# Side-chain replacements in a minibinder against a Bifidobacterium HTH protein

The binder covered a largely helical surface of an HTH cro/C1-type domain-containing protein from Bifidobacterium, where small and hydrophobic side chains lay alongside several basic ones. All structures and binding verdicts here came from computation, not measurement.

Target sequence: MIKQTKLDEQSIAIADAVKAEAARVGVSGKRLAQDIGRDRNYIYERFRYEKPFDTNDLSIIAKSLGISLESLFQSATFGQQIHRAFAPTQVRAA

Starting 82-residue binder: SLLEEMKMLFKEIKKNIKEGKSKKIPKFLYYNAKGIYYELEDDIDKSDLSESEKKATKKSLKDIYDKSGAKDPEILKIVNSN

A model of the two together, with the target as the first chain:
Amino acid sequence: MIKQTKLDEQSIAIADAVKAEAARVGVSGKRLAQDIGRDRNYIYERFRYEKPFDTNDLSIIAKSLGISLESLFQSATFGQQIHRAFAPTQVRAA
Amino acid sequence: SLLEEMKMLFKEIKKNIKEGKSKKIPKFLYYNAKGIYYELEDDIDKSDLSESEKKATKKSLKDIYDKSGAKDPEILKIVNSN
Repeated sequence: MIKQTKLDEQSIAIADAVKAEAARVGVSGKRLAQDIGRDRNYIYERFRYEKPFDTNDLSIIAKSLGISLESLFQSATFGQQIHRAFAPTQVRAA
Repeated sequence: SLLEEMKMLFKEIKKNIKEGKSKKIPKFLYYNAKGIYYELEDDIDKSDLSESEKKATKKSLKDIYDKSGAKDPEILKIVNSN
């Protein structure tokens, strides 16, 4: 799953949240790219955890999907908690 | 691979439903799997396959997606709740 040493858990969780929220309203990565003025490789690079979404991207994406940026971050936080709940070694390090 | 990741997410959905955990977990995983399905469709569309090959490959992808759990009534009941 994770192949990039530069992407932290939070960046991965944000990418998963964008993917899920877009899919929830029937928006593919291709359509999302069109809606925010990017080519689809830009979106799929982020979905594949190769590069992070920046904060400007997230603001535009949230508006495009009809959700608040806060709601998008809440979705990301929830997704991160899911990852920690799945493994026996999911002890949270400080 | 993206295809294997999609299948794994449906396995996790079924596990979480069996364990009786929050409905939010399978919903989140379901929409991530659906996002991967869209990405795989886009990969087929931008390939240099013929139109008939693209159609056949998309049908195969859809069959795999459906059989993995996308049309599972138990999963859909959870996903469509609330």

The binder's second helix made the starting contacts. Its Phe28 and Tyr31 lay near target Ala20, Tyr38 covered the target loop from Gly26 to Ser28, and Glu39, Asp42 and Asp43 faced the region around target Tyr44 and Arg48. Each design was built on the current lead, the best binder up to that point, and compared with it. Replacements always refer to the binder.

## Val12 and Trp42

One would expect weaker binding from the design with valine in place of Glu12 and tryptophan in place of Asp42. Val12 packed on target Phe86. Asp42 had rested against target Lys30 and Tyr44, whereas the indole left Lys30 and spread from Gly29 to Phe47. Binder Phe28 and Tyr31 both lost contacts, suggesting that the added bulk shifted the helix. The starting binder remained the lead.

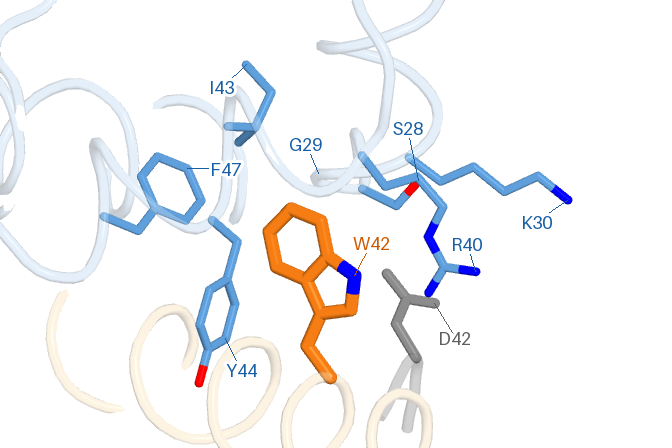
Tryptophan in place of Asp42 near target Lys30, Tyr44 and Phe47, with the old side chain gray, the new one orange and target residues blue. The close-ups each come from a single predicted structure, whose polar contacts are dashed; the text goes by what most predictions agree on, which may be fewer bonds.

## Leu32 and Ala35

With leucine in place of Asn32 and alanine in place of Gly35, predicted binding was better. Both original residues had only grazed the target. Leu32 now packed on target Asp16 and Lys19, and Ala35 on Lys19, although binder Asp43 lost its salt bridge to target Arg48. Lysine's hydrocarbon stem can accept nonpolar neighbours, and alanine favors helices more than glycine does, so either replacement may have helped. Both were carried forward.

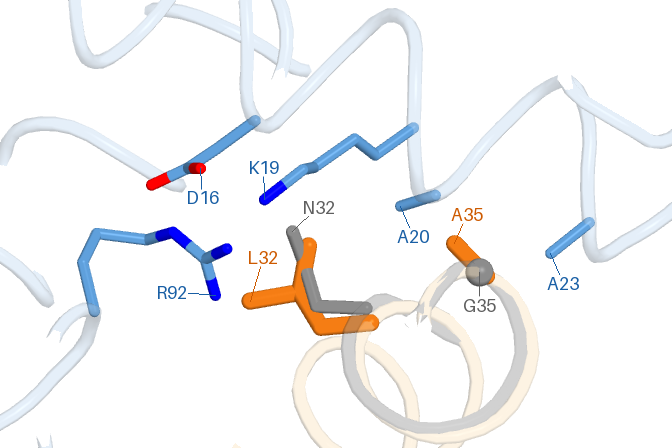
Leucine in place of Asn32 and alanine in place of Gly35, near target Asp16 and Lys19.

## Trp12, Thr25 and Trp38

Once tryptophan stood in place of Glu12, threonine in place of Ile25 and tryptophan in place of Tyr38, binding was expected to decrease. Trp12 gained packing around target Phe86, but Thr25 lost the contact with target Ile82. Trp38 reached target Ala23 while giving up Val27 and Ser28, perhaps fitting the loop less well than a single ring. Binder Glu39 also lost its salt bridge to target Arg48. The lead was unchanged.

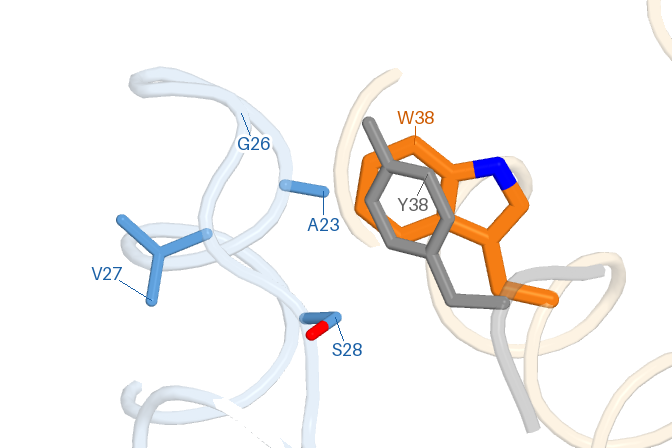
Tryptophan in place of Tyr38, beside target Ala23, Gly26, Val27 and Ser28.

## Thr25 and Ile40

With threonine in place of Ile25 and isoleucine in place of Leu40, binding was likely to be better. This time Thr25 packed on target Ile82, as isoleucine had, and position 40 had no lasting target contact before or after. The contacts did not explain the gain. This design became the current lead.

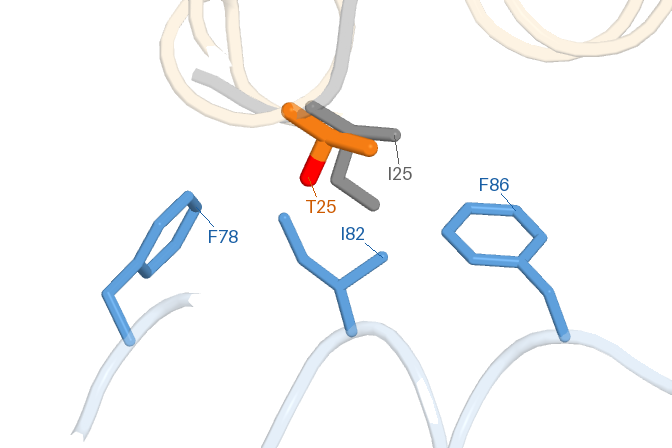
Threonine in place of Ile25, near target Phe78, Ile82 and Phe86.

## Asn5 and Leu38

Introducing asparagine in place of Glu5 and leucine in place of Tyr38 was predicted to lower binding sharply. Asn5 merely brushed the target's C-terminal end. Leu38 lost tyrosine's packing on target Gly26, Val27 and Ser28, possibly because a shorter, branched side chain could not lie across that loop. Neither replacement was kept.

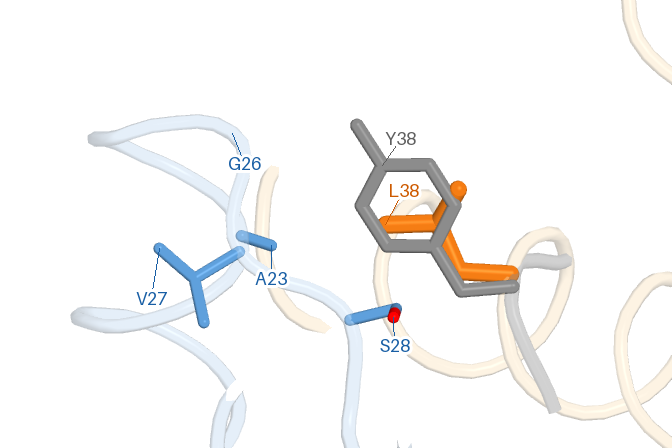
Leucine in place of Tyr38, with target Ala23 and the Gly26 to Ser28 loop.

## Leu28 and Gln43

Modelling leucine in place of Phe28 and glutamine in place of Asp43 suggested much poorer binding. The design could not be placed reliably on the target, so its contacts were unknown. Asp43 had had no stable partner in the lead, whereas Phe28 had joined target Asp16, Ala17 and Ala20 to Phe78, Gly79 and Ile82. Loss of the ring was the likelier cause, and the lead stood.

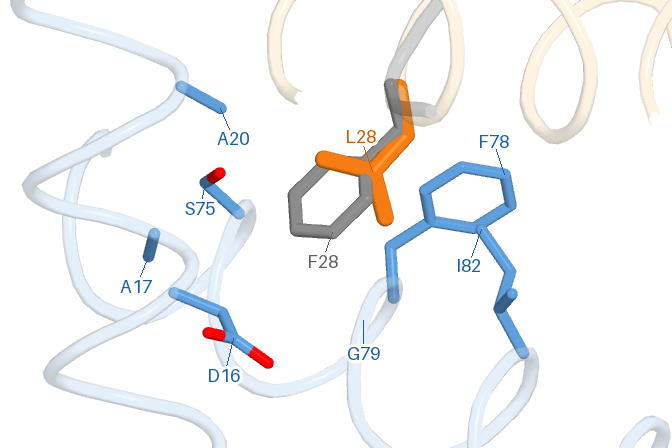
Leucine in place of Phe28, with target Ala17, Ala20, Phe78 and Ile82.

## Tyr32 and Glu43

One would expect the design with tyrosine in place of Leu32 and glutamate in place of Asp43 to bind more weakly. Tyr32 kept leucine's packing and added hydrogen bonds to target Asp16, Lys19 and Tyr49, while position 43 stayed disengaged. However, binder Glu39 lost its salt bridge to target Arg48, and binder Asp42 left target Lys30. The new bonds may not have repaid those losses. The design was set aside.

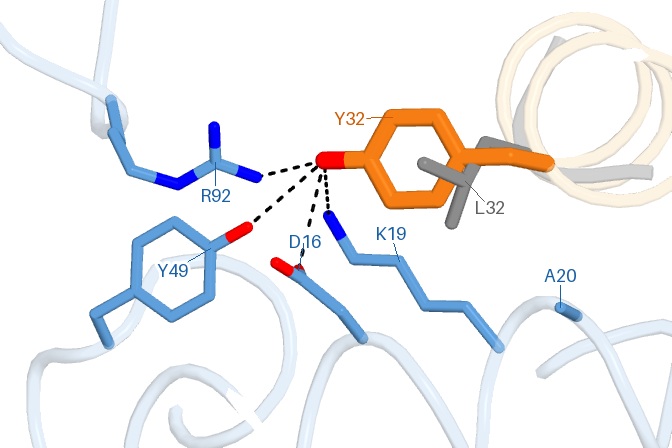
Tyrosine in place of Leu32, near target Asp16, Lys19 and Tyr49.

## Asp5 and Gln39

With aspartate in place of Glu5 and glutamine in place of Glu39, computed binding was worse. Position 5 stayed clear of the target. Gln39 still packed on target Tyr44, but the neutral amide could not form a salt bridge with Arg48. Removing that bridge without adding packing probably accounted for the decline. Both glutamates stayed in the lead.

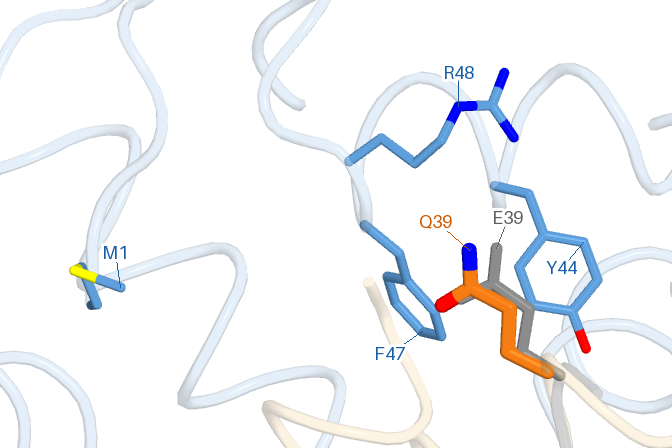
Glutamine in place of Glu39, beside target Tyr44, Phe47 and Arg48.

## Ile26 and Phe38

Once isoleucine stood in place of Pro26 and phenylalanine in place of Tyr38, binding was expected to increase. Phe38 covered the same target residues, Gly26 to Ser28, so the hydroxyl appeared dispensable. Position 26 made no persistent contact in either form, though removing a proline may have steadied the helix. The contacts alone did not account for the improvement. Both replacements entered the lead.

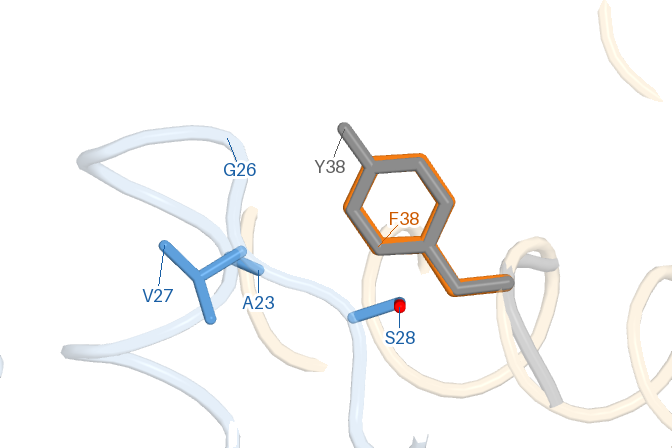
Phenylalanine in place of Tyr38, beside target Gly26, Val27 and Ser28.

## Gln24 and Ala28

With glutamine in place of Lys24 and alanine in place of Phe28, binding was likely to be far poorer. Gln24 preserved the packing on target Phe78. Ala28 touched only Phe78, losing the ring's contacts with target Asp16, Ala17, Ala20, Gly79 and Ile82. A methyl group presumably left this hollow mostly empty. The lead was retained.

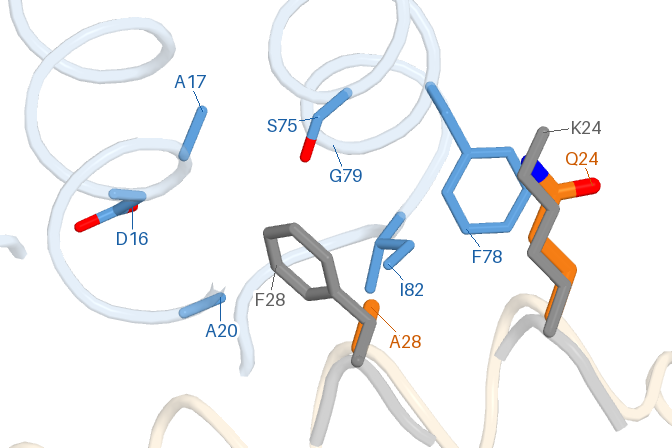
Alanine in place of Phe28 and glutamine in place of Lys24, near target Ala20, Phe78 and Ile82.

## Met28 and Tyr39

Introducing methionine in place of Phe28 and tyrosine in place of Glu39 was predicted to lower binding greatly. No dependable binding arrangement emerged. The design gave up both the ring beside target Phe78 and the charge that had paired with target Arg48. The effects could not be separated, although leucine and alanine at position 28 had also accompanied large losses. Nothing was carried forward.

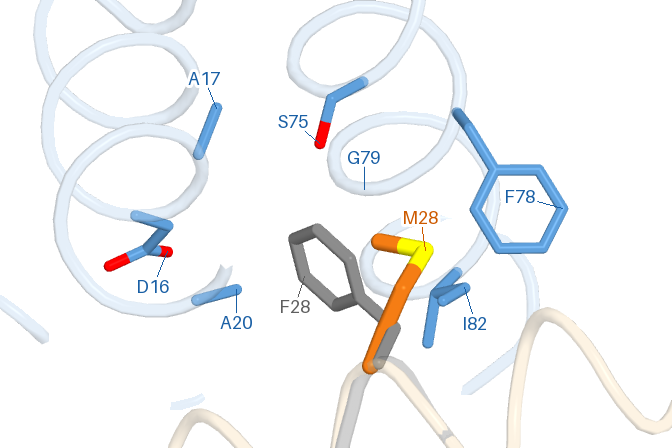
Methionine in place of Phe28, laid onto the earlier design's pose near target Ala20, Phe78 and Ile82.

## Gln12, Trp39 and Ala46

Modelling glutamine in place of Glu12, tryptophan in place of Glu39 and alanine in place of Lys46 suggested better binding. Trp39 traded the salt bridge for packing on target Phe47 and Arg48 as well as Tyr44, a setting of rings and a cation that suits an indole. Gln12 reached target Phe86. Ala46 largely withdrew from target Arg40, perhaps relieving repulsion between positive charges, and binder Asp43 formed a salt bridge with that arginine. Binder Asp42 also gained a hydrogen bond to target Ser28. No single replacement could be credited, and all three joined the lead.

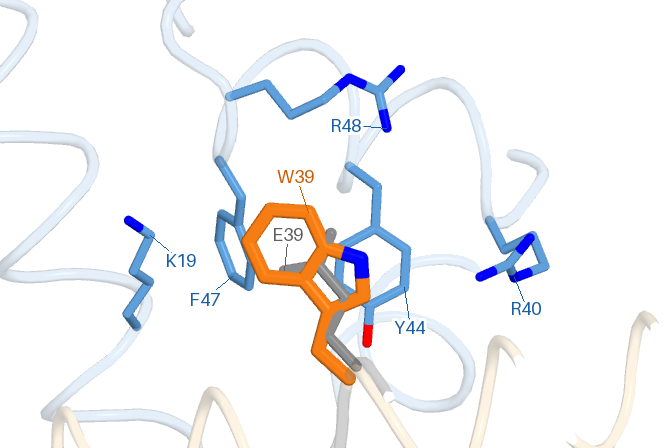
Tryptophan in place of Glu39, beside target Tyr44, Phe47 and Arg48.

## Met31 and Trp42

One would expect far weaker binding from the design with methionine in place of Tyr31 and tryptophan in place of Asp42. Met31 kept the packing on target Ala20, Ala23 and Arg24. Asp42 had hydrogen-bonded to target Ser28, Tyr44 and the backbone of Lys30. Trp42 replaced those bonds with packing on target Gly29, Lys30, Arg40 and Ile43, and binder Phe38 lost most of its contacts, suggesting crowding. The lead stood.

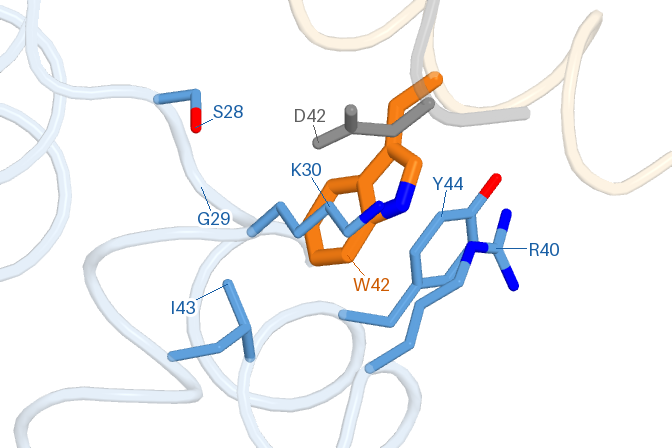
Tryptophan in place of Asp42, near target Ser28, Lys30 and Tyr44.

## Val9 and Trp42

With valine in place of Leu9 and tryptophan in place of Asp42, predicted binding was much worse. Val9 gained a contact with target Phe86, but Trp42 again forfeited the hydrogen bonds, and binder Phe38 came off the target loop. Trp42 had now accompanied a decline with three different partners, which pointed to a site suited to a small polar residue. The design was dropped.

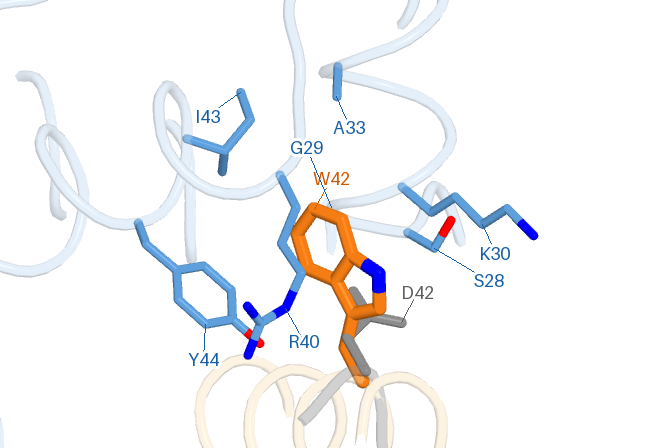
Tryptophan in place of Asp42, with target Gly29, Lys30, Arg40 and Ile43.

## Ser35 and Met38

Once serine stood in place of Ala35 and methionine in place of Phe38, binding was expected to stay about level. Ser35 still packed on target Lys19, and Met38 matched the ring's contacts with target Ala23 and Gly26 to Ser28. Covering the loop therefore seemed to matter more than aromaticity, with flexible methionine reaching where leucine had not. The current lead was kept.

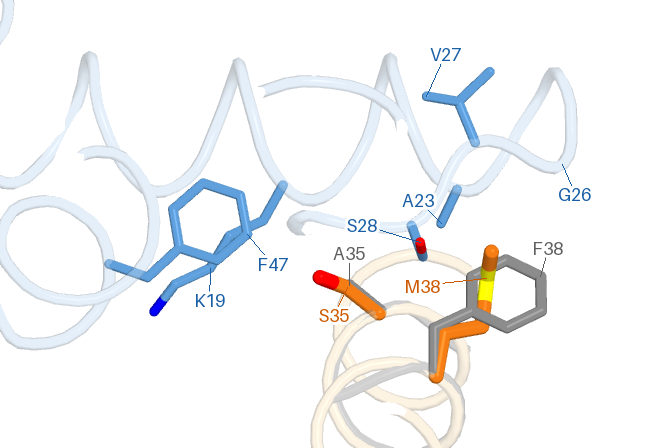
Methionine in place of Phe38 and serine in place of Ala35, near target Lys19, Ala23 and Val27.

## Met5 and Leu39

With methionine in place of Glu5 and leucine in place of Trp39, binding was likely to be far poorer. Position 5 lost its packing on target Val91. Leu39 touched the same target residues as tryptophan, Tyr44, Phe47 and Arg48, but offered less surface and no ring. Binder Phe38 also lost most of its contacts, so the indole may have helped seat the helix. Neither replacement was adopted.

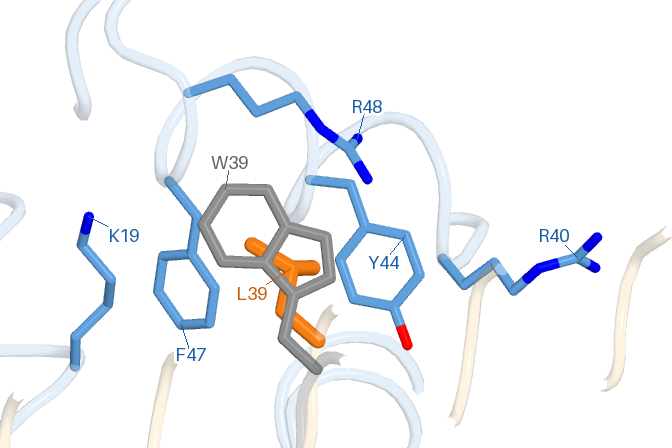
Leucine in place of Trp39, beside target Tyr44, Phe47 and Arg48.

## The final design

The best design overall carried Gln12, Thr25, Ile26, Leu32, Ala35, Phe38, Trp39, Ile40 and Ala46. It was predicted to bind far better than the starting binder, with a confidently modelled interface.

Final sequence: SLLEEMKMLFKQIKKNIKEGKSKKTIKFLYYLAKAIYFWIEDDIDASDLSESEKKATKKSLKDIYDKSGAKDPEILKIVNSN

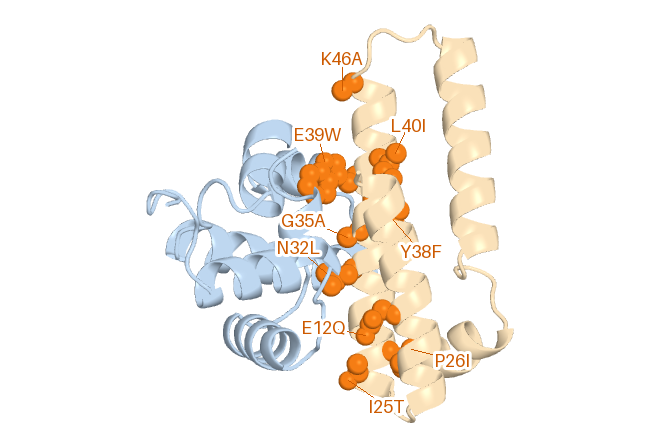
The final complex, with the target pale blue, the binder pale orange and side chains that differ from the start as orange spheres.

## What this target wants from a binder

The predictions favored one helix spanning several neighbouring sites. Binder Phe28 filled the hollow between target Ala20, Phe78 and Ile82, with Tyr31 alongside. Leucine at 32 and a small residue at 35 suited target Lys19. Position 38 appeared to need coverage of the target's Gly26 to Ser28 loop, which phenylalanine or methionine supplied. Tryptophan at 39 suited target Tyr44, Phe47 and Arg48, while Asp42 provided hydrogen bonds and Asp43 paired with target Arg40.

The predictions disfavored designs with Phe28 replaced, leucine or tryptophan at 38, glutamine or leucine at 39, or tryptophan at 42. Because replacements always came in groups, these preferences remained inferences. New contacts at one position were often a poor trade when established ones elsewhere were lost.